# A nanobody against a bacterial DNA alkylation repair protein

A single tyrosine of the target sits at the centre of this site, and all three CDR loops of the starting nanobody meet it. The target is a bacterial DNA alkylation repair protein, and the surrounding surface is mostly helical and rich in aromatic and basic side chains.

Target sequence: MTSPNDVSLVPRIEAELRRRGDPKRAEGAKRYLKSELTFVGADTRTVREAARGVIRELAPLNRAGLLALVDDLWPRGIFELRALAVELLKARCAVLLARDHRLIERLIRDSQTWAFVDFLAIQVAGPLVVRFPDLGTVLDRWAADSDFWVRRAAMLALLLPLRRGAGDFGRFSRYADGMLEEREFFIRKAIGWVLREVAKKRPKLVDAWLAPRIRRASGVTVREAVRYLPPKRREALLAARAGATGSPRRPSHVISRMTPVGS

Starting nanobody: QVQLVESGGGLVQAGGSLRLSCAASGFTFDYNNMAWYRQAPGKEREWVAAIDFDEGSTRYADSVKGRFTISRDNAKNTVYLQMNSLKPEDTAVYYCNVESMELFYDYYQYWGQGTQVTVSA

Backbone model:
Amino acid sequence: MTSPNDVSLVPRIEAELRRRGDPKRAEGAKRYLKSELTFVGADTRTVREAARGVIRELAPLNRAGLLALVDDLWPRGIFELRALAVELLKARCAVLLARDHRLIERLIRDSQTWAFVDFLAIQVAGPLVVRFPDLGTVLDRWAADSDFWVRRAAMLALLLPLRRGAGDFGRFSRYADGMLEEREFFIRKAIGWVLREVAKKRPKLVDAWLAPRIRRASGVTVREAVRYLPPKRREALLAARAGATGSPRRPSHVISRMTPVGS
Amino acid sequence: QVQLVESGGGLVQAGGSLRLSCAASGFTFDYNNMAWYRQAPGKEREWVAAIDFDEGSTRYADSVKGRFTISRDNAKNTVYLQMNSLKPEDTAVYYCNVESMELFYDYYQYWGQGTQVTVSA
């Protein structure tokens, strides 16, 4: 029997995060992420400590317990509780089933910020697809979605095996080629990010993929993709892009977007 | 570790121009929002200009709008502040500020040591 001063687990965690929160951190993080969520200003170490504590207190945390906890944490609209939810999903990813791609997709759509989209795609969806390869058809559907966060997630879900020199480059290639001319920064950046990580072990693969696409690829994508290529190949690809666009513009000067920074 | 090194400050006559630079190293500059702040003697630090990492959206404080231009060179991990039509009230220490997110949701703010700008009448 709990004492009169005990509270249930999630309200107790929220109170601790608020107590350890820094209002200046909360304000800055909310502005930086352009997020409508409530921020309490707890740092990542505090959130990870809370995740470890939950796992210890509820050991073993089975699938039903995990999902119930995520369903309790996420709707509260507090950034650090959502961070806790995704840390728990990562830590207990092995108990998830193939059908749980539906939960992951729902959380991605509800994230509205790259922080959770990327975490969920890379650390949760990716491992799930490795365990259940038939979920490749789910990624195919995500890559065609009208929501660019879901399209970004489809590419990032492939990242970890690709970074290790393995994985499904063919599937990534289809998604990236289909999105290559999109103007959305987060799509351009995701393509470049995955290519950059592939190039760390397979620079010739990235060179061969990018060279015929140099006219279609954005400056953002190319700059990232060439980072770990041999210097002469990097310079050649950057020069080929500049010639193909017909513009000697300095690609590093981007001034056209508005961003809220402070009040 | 992130390091921010401002340069380009100095003494200039009213109506003149200066260009400040802030070289960033240590983290993924491409995901970093960059800003300039300034602090005049006896005053609180105030925001001056900002540029977003995504396609370089820019914003300016009303007091500098039309006179100052912020820009960035991602290849050099450097942000610039072109200051034209300088006034004595622009005299301050100018600080580079970087906002970054590590490990998906791990927010950090970084500050340079500042560079002095002095505008004589």

All structures and binding effects here come from calculation, and none from experiment. Numbering runs sequentially along each chain and follows no antibody scheme. The central tyrosine is target Y32, and each variant is built on the current lead and compared with it.

## CDR3 beside the central tyrosine

The first variant carries S100A, at a CDR3 serine that only grazes target Y32. It is a better predicted binder and becomes the current lead. The alanine touches Y32 just as lightly, while binder D30 loses its salt bridge to target K189 and binder F53 stops packing against Y32. These contacts do not explain the gain.

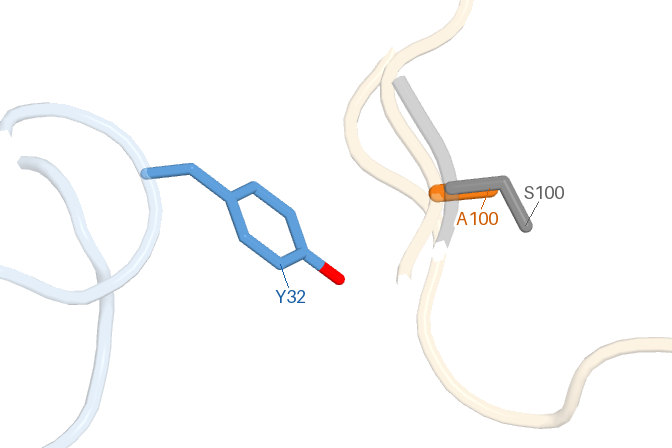
S100A beside target Y32, with the old side chain in gray, the new one in orange and the target in blue. Throughout, dashed lines are the polar contacts of just the one model drawn; the text goes by what most predictions agree on, which may be fewer bonds.

The next variant combines S57A and Y107M. S57, in CDR2, has no lasting contact with the target. Y107, in CDR3, lies against target R25, G28, A29 and Y32, and makes a backbone hydrogen bond to R25. The pair is strongly disfavored by the calculation, which finds no reliable binding geometry. Losing the well-packed ring is the likelier cause, but the two replacements are not separated.

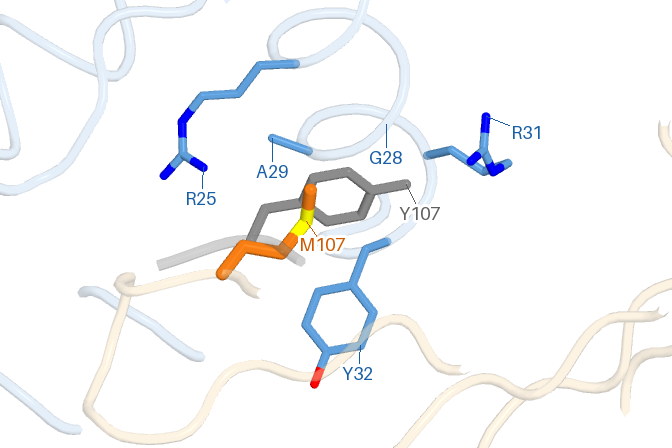
Y107M with target R25, G28, A29, R31 and Y32.

Y107R alone exchanges that same ring for a long, positive side chain. This variant is expected to be a much weaker binder, and it too cannot be placed with confidence. Small G28 and A29 plausibly leave a flat patch of helix that suits a ring, and nearby target R25 and R31 may also repel an arginine.

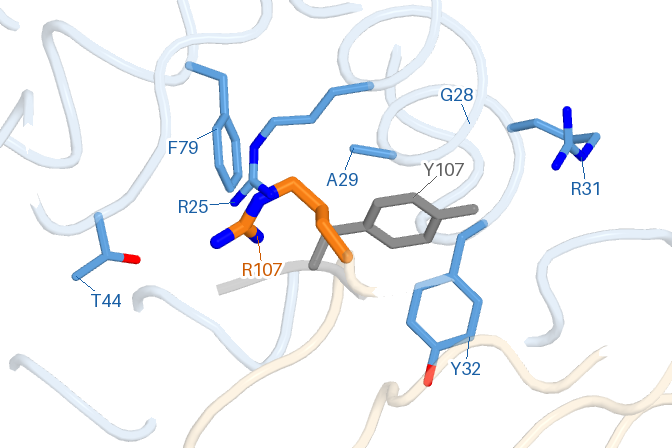
Y107R laid onto the earlier design's pose, with target R25, G28, A29, R31, Y32, T44 and F79.

## The CDR2 edge and the body of CDR3

E55D in CDR2 and Y108K in CDR3 replace residues that make no persistent contact with the target. Together they are predicted to improve binding, and both pass into the current lead. D55 just brushes target I255 and K108 stays clear of the target, but binder F53 now packs against target Y32 and W114. The benefit may lie in how the loops settle, and neither replacement can claim it alone.

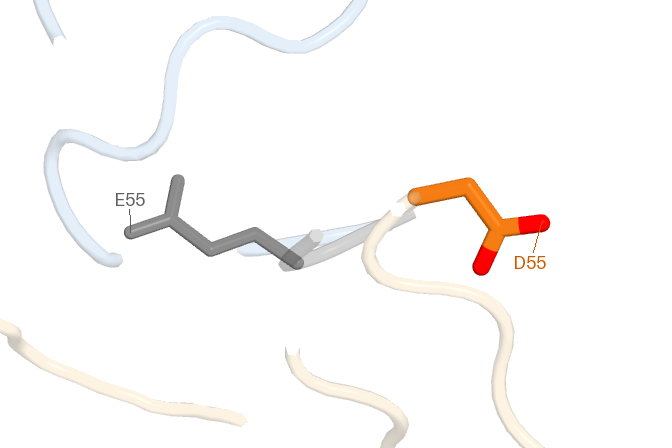
E55D, with the old binder laid onto the new pose and no target residue near enough to draw.

Y107K puts a lysine in place of the ring that covers target R25, G28, A29 and Y32. The result is a far poorer predicted binder with no trustworthy pose. Like arginine, lysine probably fails to cover the flat patch and brings positive charge to an already basic helix.

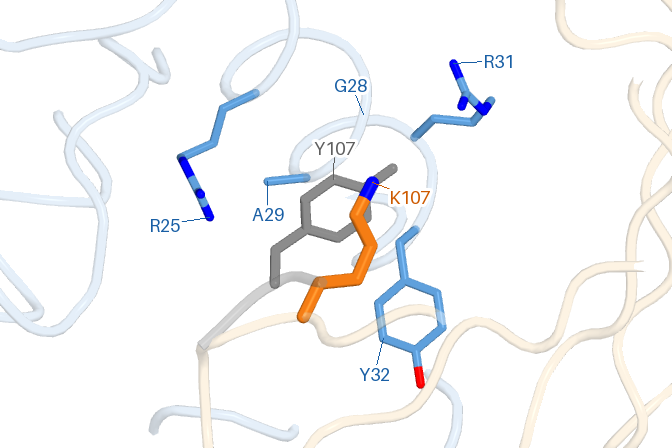
Y107K with target R25, G28, A29, R31 and Y32.

Another variant shrinks two CDR3 residues through E99D and F104L. E99 forms a salt bridge with target R31 and packs against Y32, while F104 rests on target D118, F119, I122 and Q123. The combination is predicted to be very damaging. D99 keeps Y32 but loses the salt bridge, and L104 reaches only D118 and F119. The nanobody shifts, so that its M101 gains a backbone hydrogen bond to target Y32 and its Y105 leaves target V47 and F79. Both new side chains appear too short, though the loss cannot be divided between them.

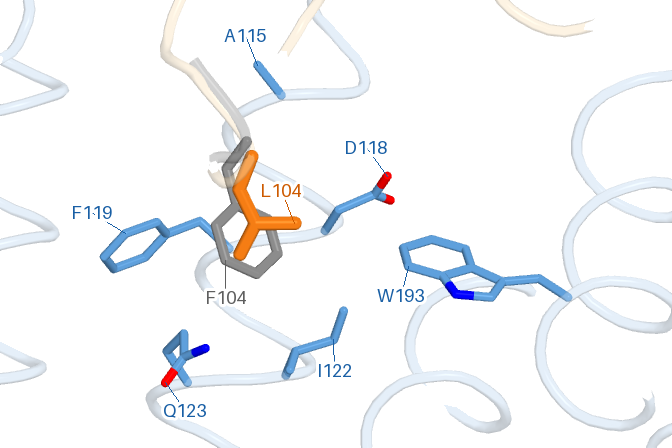
F104L with target A115, D118, F119, I122, Q123 and W193.

Y107L offers a branched, uncharged side chain where the tyrosine spans target R25, G28, A29 and Y32. It is heavily disfavored by the calculation. Leucine keeps the backbone hydrogen bond to R25 and the packing on A29 and Y32, but no longer packs against R25 or G28. New contacts from binder D54 to target F186 and from binder D55 to target K34 do not compensate. Positive charge therefore cannot be the whole problem at 107, and the common factor seems to be loss of the tyrosine's broad face.

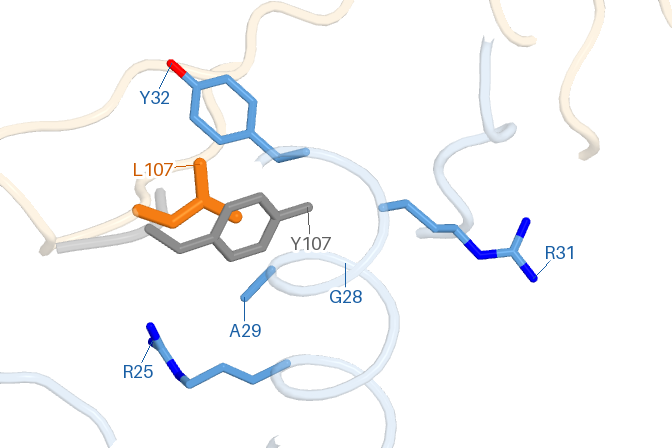
Y107L with target R25, G28, A29, R31 and Y32.

Y105K and Y107Q exchange two CDR3 tyrosines at once. Y105 fills a pocket lined by target T44, V47, F79, A83, E87 and F119 and hydrogen-bonds to E87, while Y107 covers the patch beside target Y32. This variant is expected to be a far weaker binder, and no dependable pose emerges. Lysine could in principle pair with E87, but flexible polar chains are probably poor substitutes for either ring. Since other replacements at 107 are so costly alone, this says little about 105 itself.

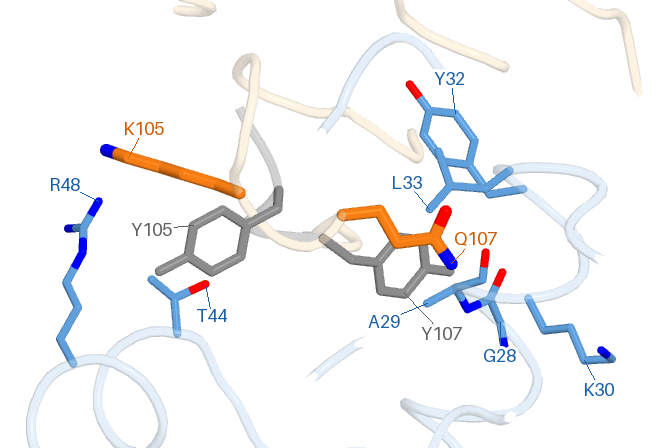
Y105K and Y107Q laid onto the earlier design's pose, with target G28, A29, K30, Y32, L33, T44 and R48.

## The aromatic cluster and neighbouring loop positions

F53D places an acid in CDR2, where the phenylalanine nestles among target Y32, W114, F185 and F186. It is predicted to impair binding. The aspartate retains only a glancing contact with F185. A short, charged group presumably cannot supply the nonpolar surface that this cluster of rings favors.

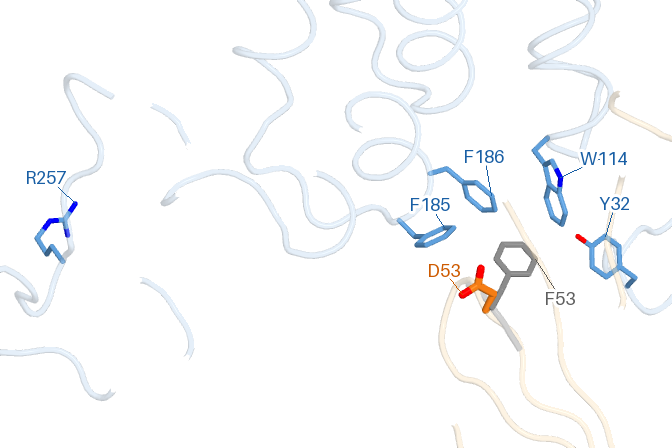
F53D with target Y32, W114, F185, F186 and R257.

A100S restores the original serine where the alanine lightly touches target Y32. The reversal is predicted to be tolerated, with essentially no change, and the current lead keeps A100. Serine makes the same faint contact. The earlier gain from S100A thus looks either marginal or dependent on the rest of the sequence.

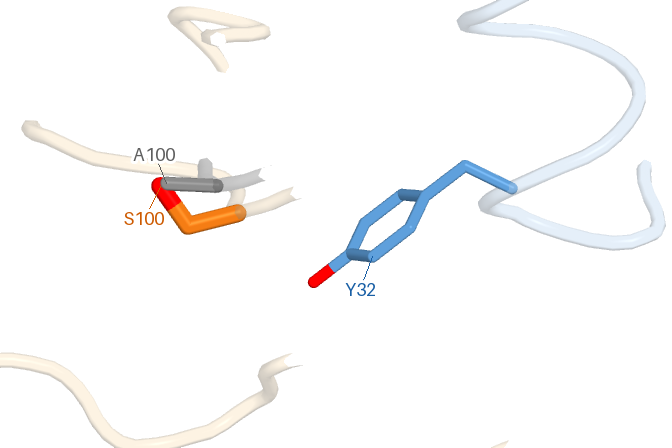
A100S beside target Y32.

N32P in CDR1 and L103P in CDR3 introduce prolines. Binder N32 only skims target Y32, and binder L103 only skims target R48. The pair is predicted to be advantageous and joins the current lead. Neither proline holds a contact with the target, but binder M101 gains backbone hydrogen bonds to target Y32 and W114 and packs against F79. Proline restricts the backbone and may hold the loops in a shape that seats M101 better, although the share of each is unknown.

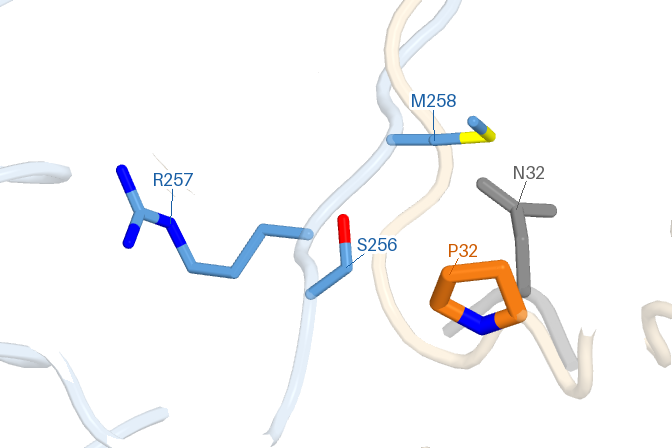
N32P with target S256, R257 and M258.

Y31T and Y105G take a tyrosine from CDR1 and another from CDR3. In the current lead, binder Y31 packs against target W114, F185, F186 and K189, hydrogen-bonds to R152 and makes a backbone hydrogen bond to Y32. Y105 occupies its pocket, which now includes target F116. The variant is a much poorer predicted binder. T31 keeps only hydrogen bonding to Y32, and G105 only a backbone hydrogen bond to target T44. The pose moves, parting binder D30 from target K189 and binder M101 from target F79, while binder D54 picks up target K34 and F186. Lost ring packing is the likely cause, but neither position is tested alone.

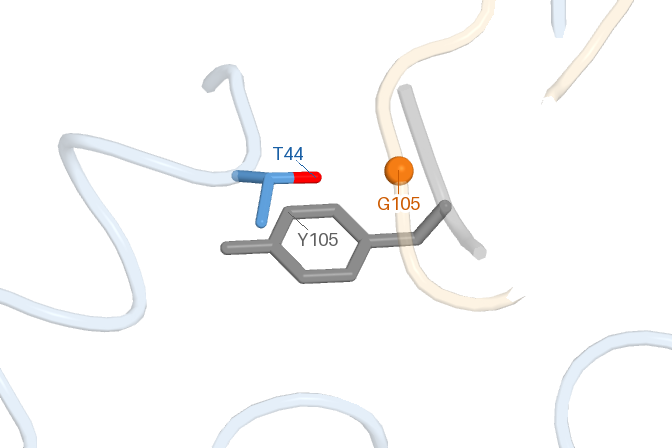
Y105G beside target T44, with the old binder laid onto the new pose.

G56K adds a long, basic side chain at a CDR2 position with no stable target contact. The calculation neither favors nor disfavors it appreciably, and the current lead keeps its glycine. The lysine also finds no partner, which suggests that this position lies outside the working interface.

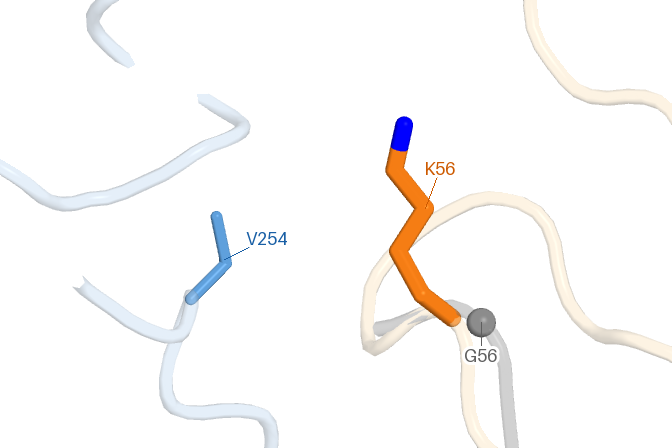
G56K near target V254.

F53G removes the ring that packs against target Y32, W114, F185 and F186. This variant is expected to be a weaker binder. Glycine makes no lasting contact and the nanobody shifts, costing binder M101 its backbone hydrogen bonds to target Y32 and W114 and its packing on F79. Binder D54 and D55 gain salt bridges to target K34, but binder R59 comes close to the like-charged target R31. Both F53D and F53G point to the missing ring as the problem.

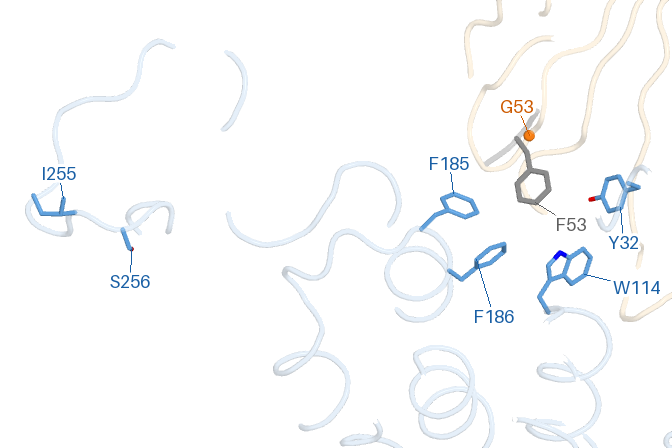
F53G with target Y32, W114, F185, F186, I255 and S256.

## The interface as a whole

The best design carries N32P, E55D, S100A, L103P and Y108K. It is a far better predicted binder than the starting nanobody, and its interface is modelled with confidence.

Final nanobody: QVQLVESGGGLVQAGGSLRLSCAASGFTFDYPNMAWYRQAPGKEREWVAAIDFDDGSTRYADSVKGRFTISRDNAKNTVYLQMNSLKPEDTAVYYCNVEAMEPFYDYKQYWGQGTQVTVSA

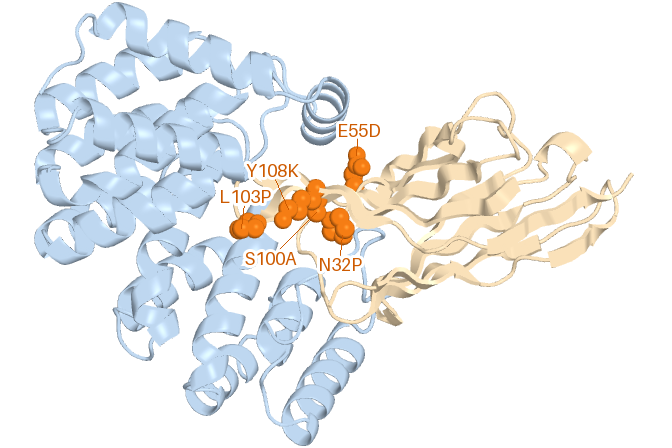
The whole final complex, with the target in pale blue, the binder in pale orange and side chains that differ from the start as orange spheres.

The predictions favor a binder that surrounds target Y32 with aromatic side chains. The clearest preference is for binder Y107 on the patch at target G28 and A29, followed by binder F53 in the cluster at target W114, F185 and F186. Binder Y31, Y105 and F104 are also worth keeping, for that cluster, the pocket at target E87 and the surface at target F119 respectively, though their evidence comes only from paired replacements. Other aromatics are untested at all these positions.

Around the rings, the favored model sets acids against the target's bases: binder D30 with K189 and R196, D52 with K34, and E99 with R31. Binder M101 adds nonpolar packing and backbone hydrogen bonds near the centre. The predicted gains come from peripheral positions, including the prolines at 32 and 103, that seem to help existing contacts settle. The calculations argue against trading an interface ring for a small, aliphatic or charged side chain, even when new salt bridges appear elsewhere.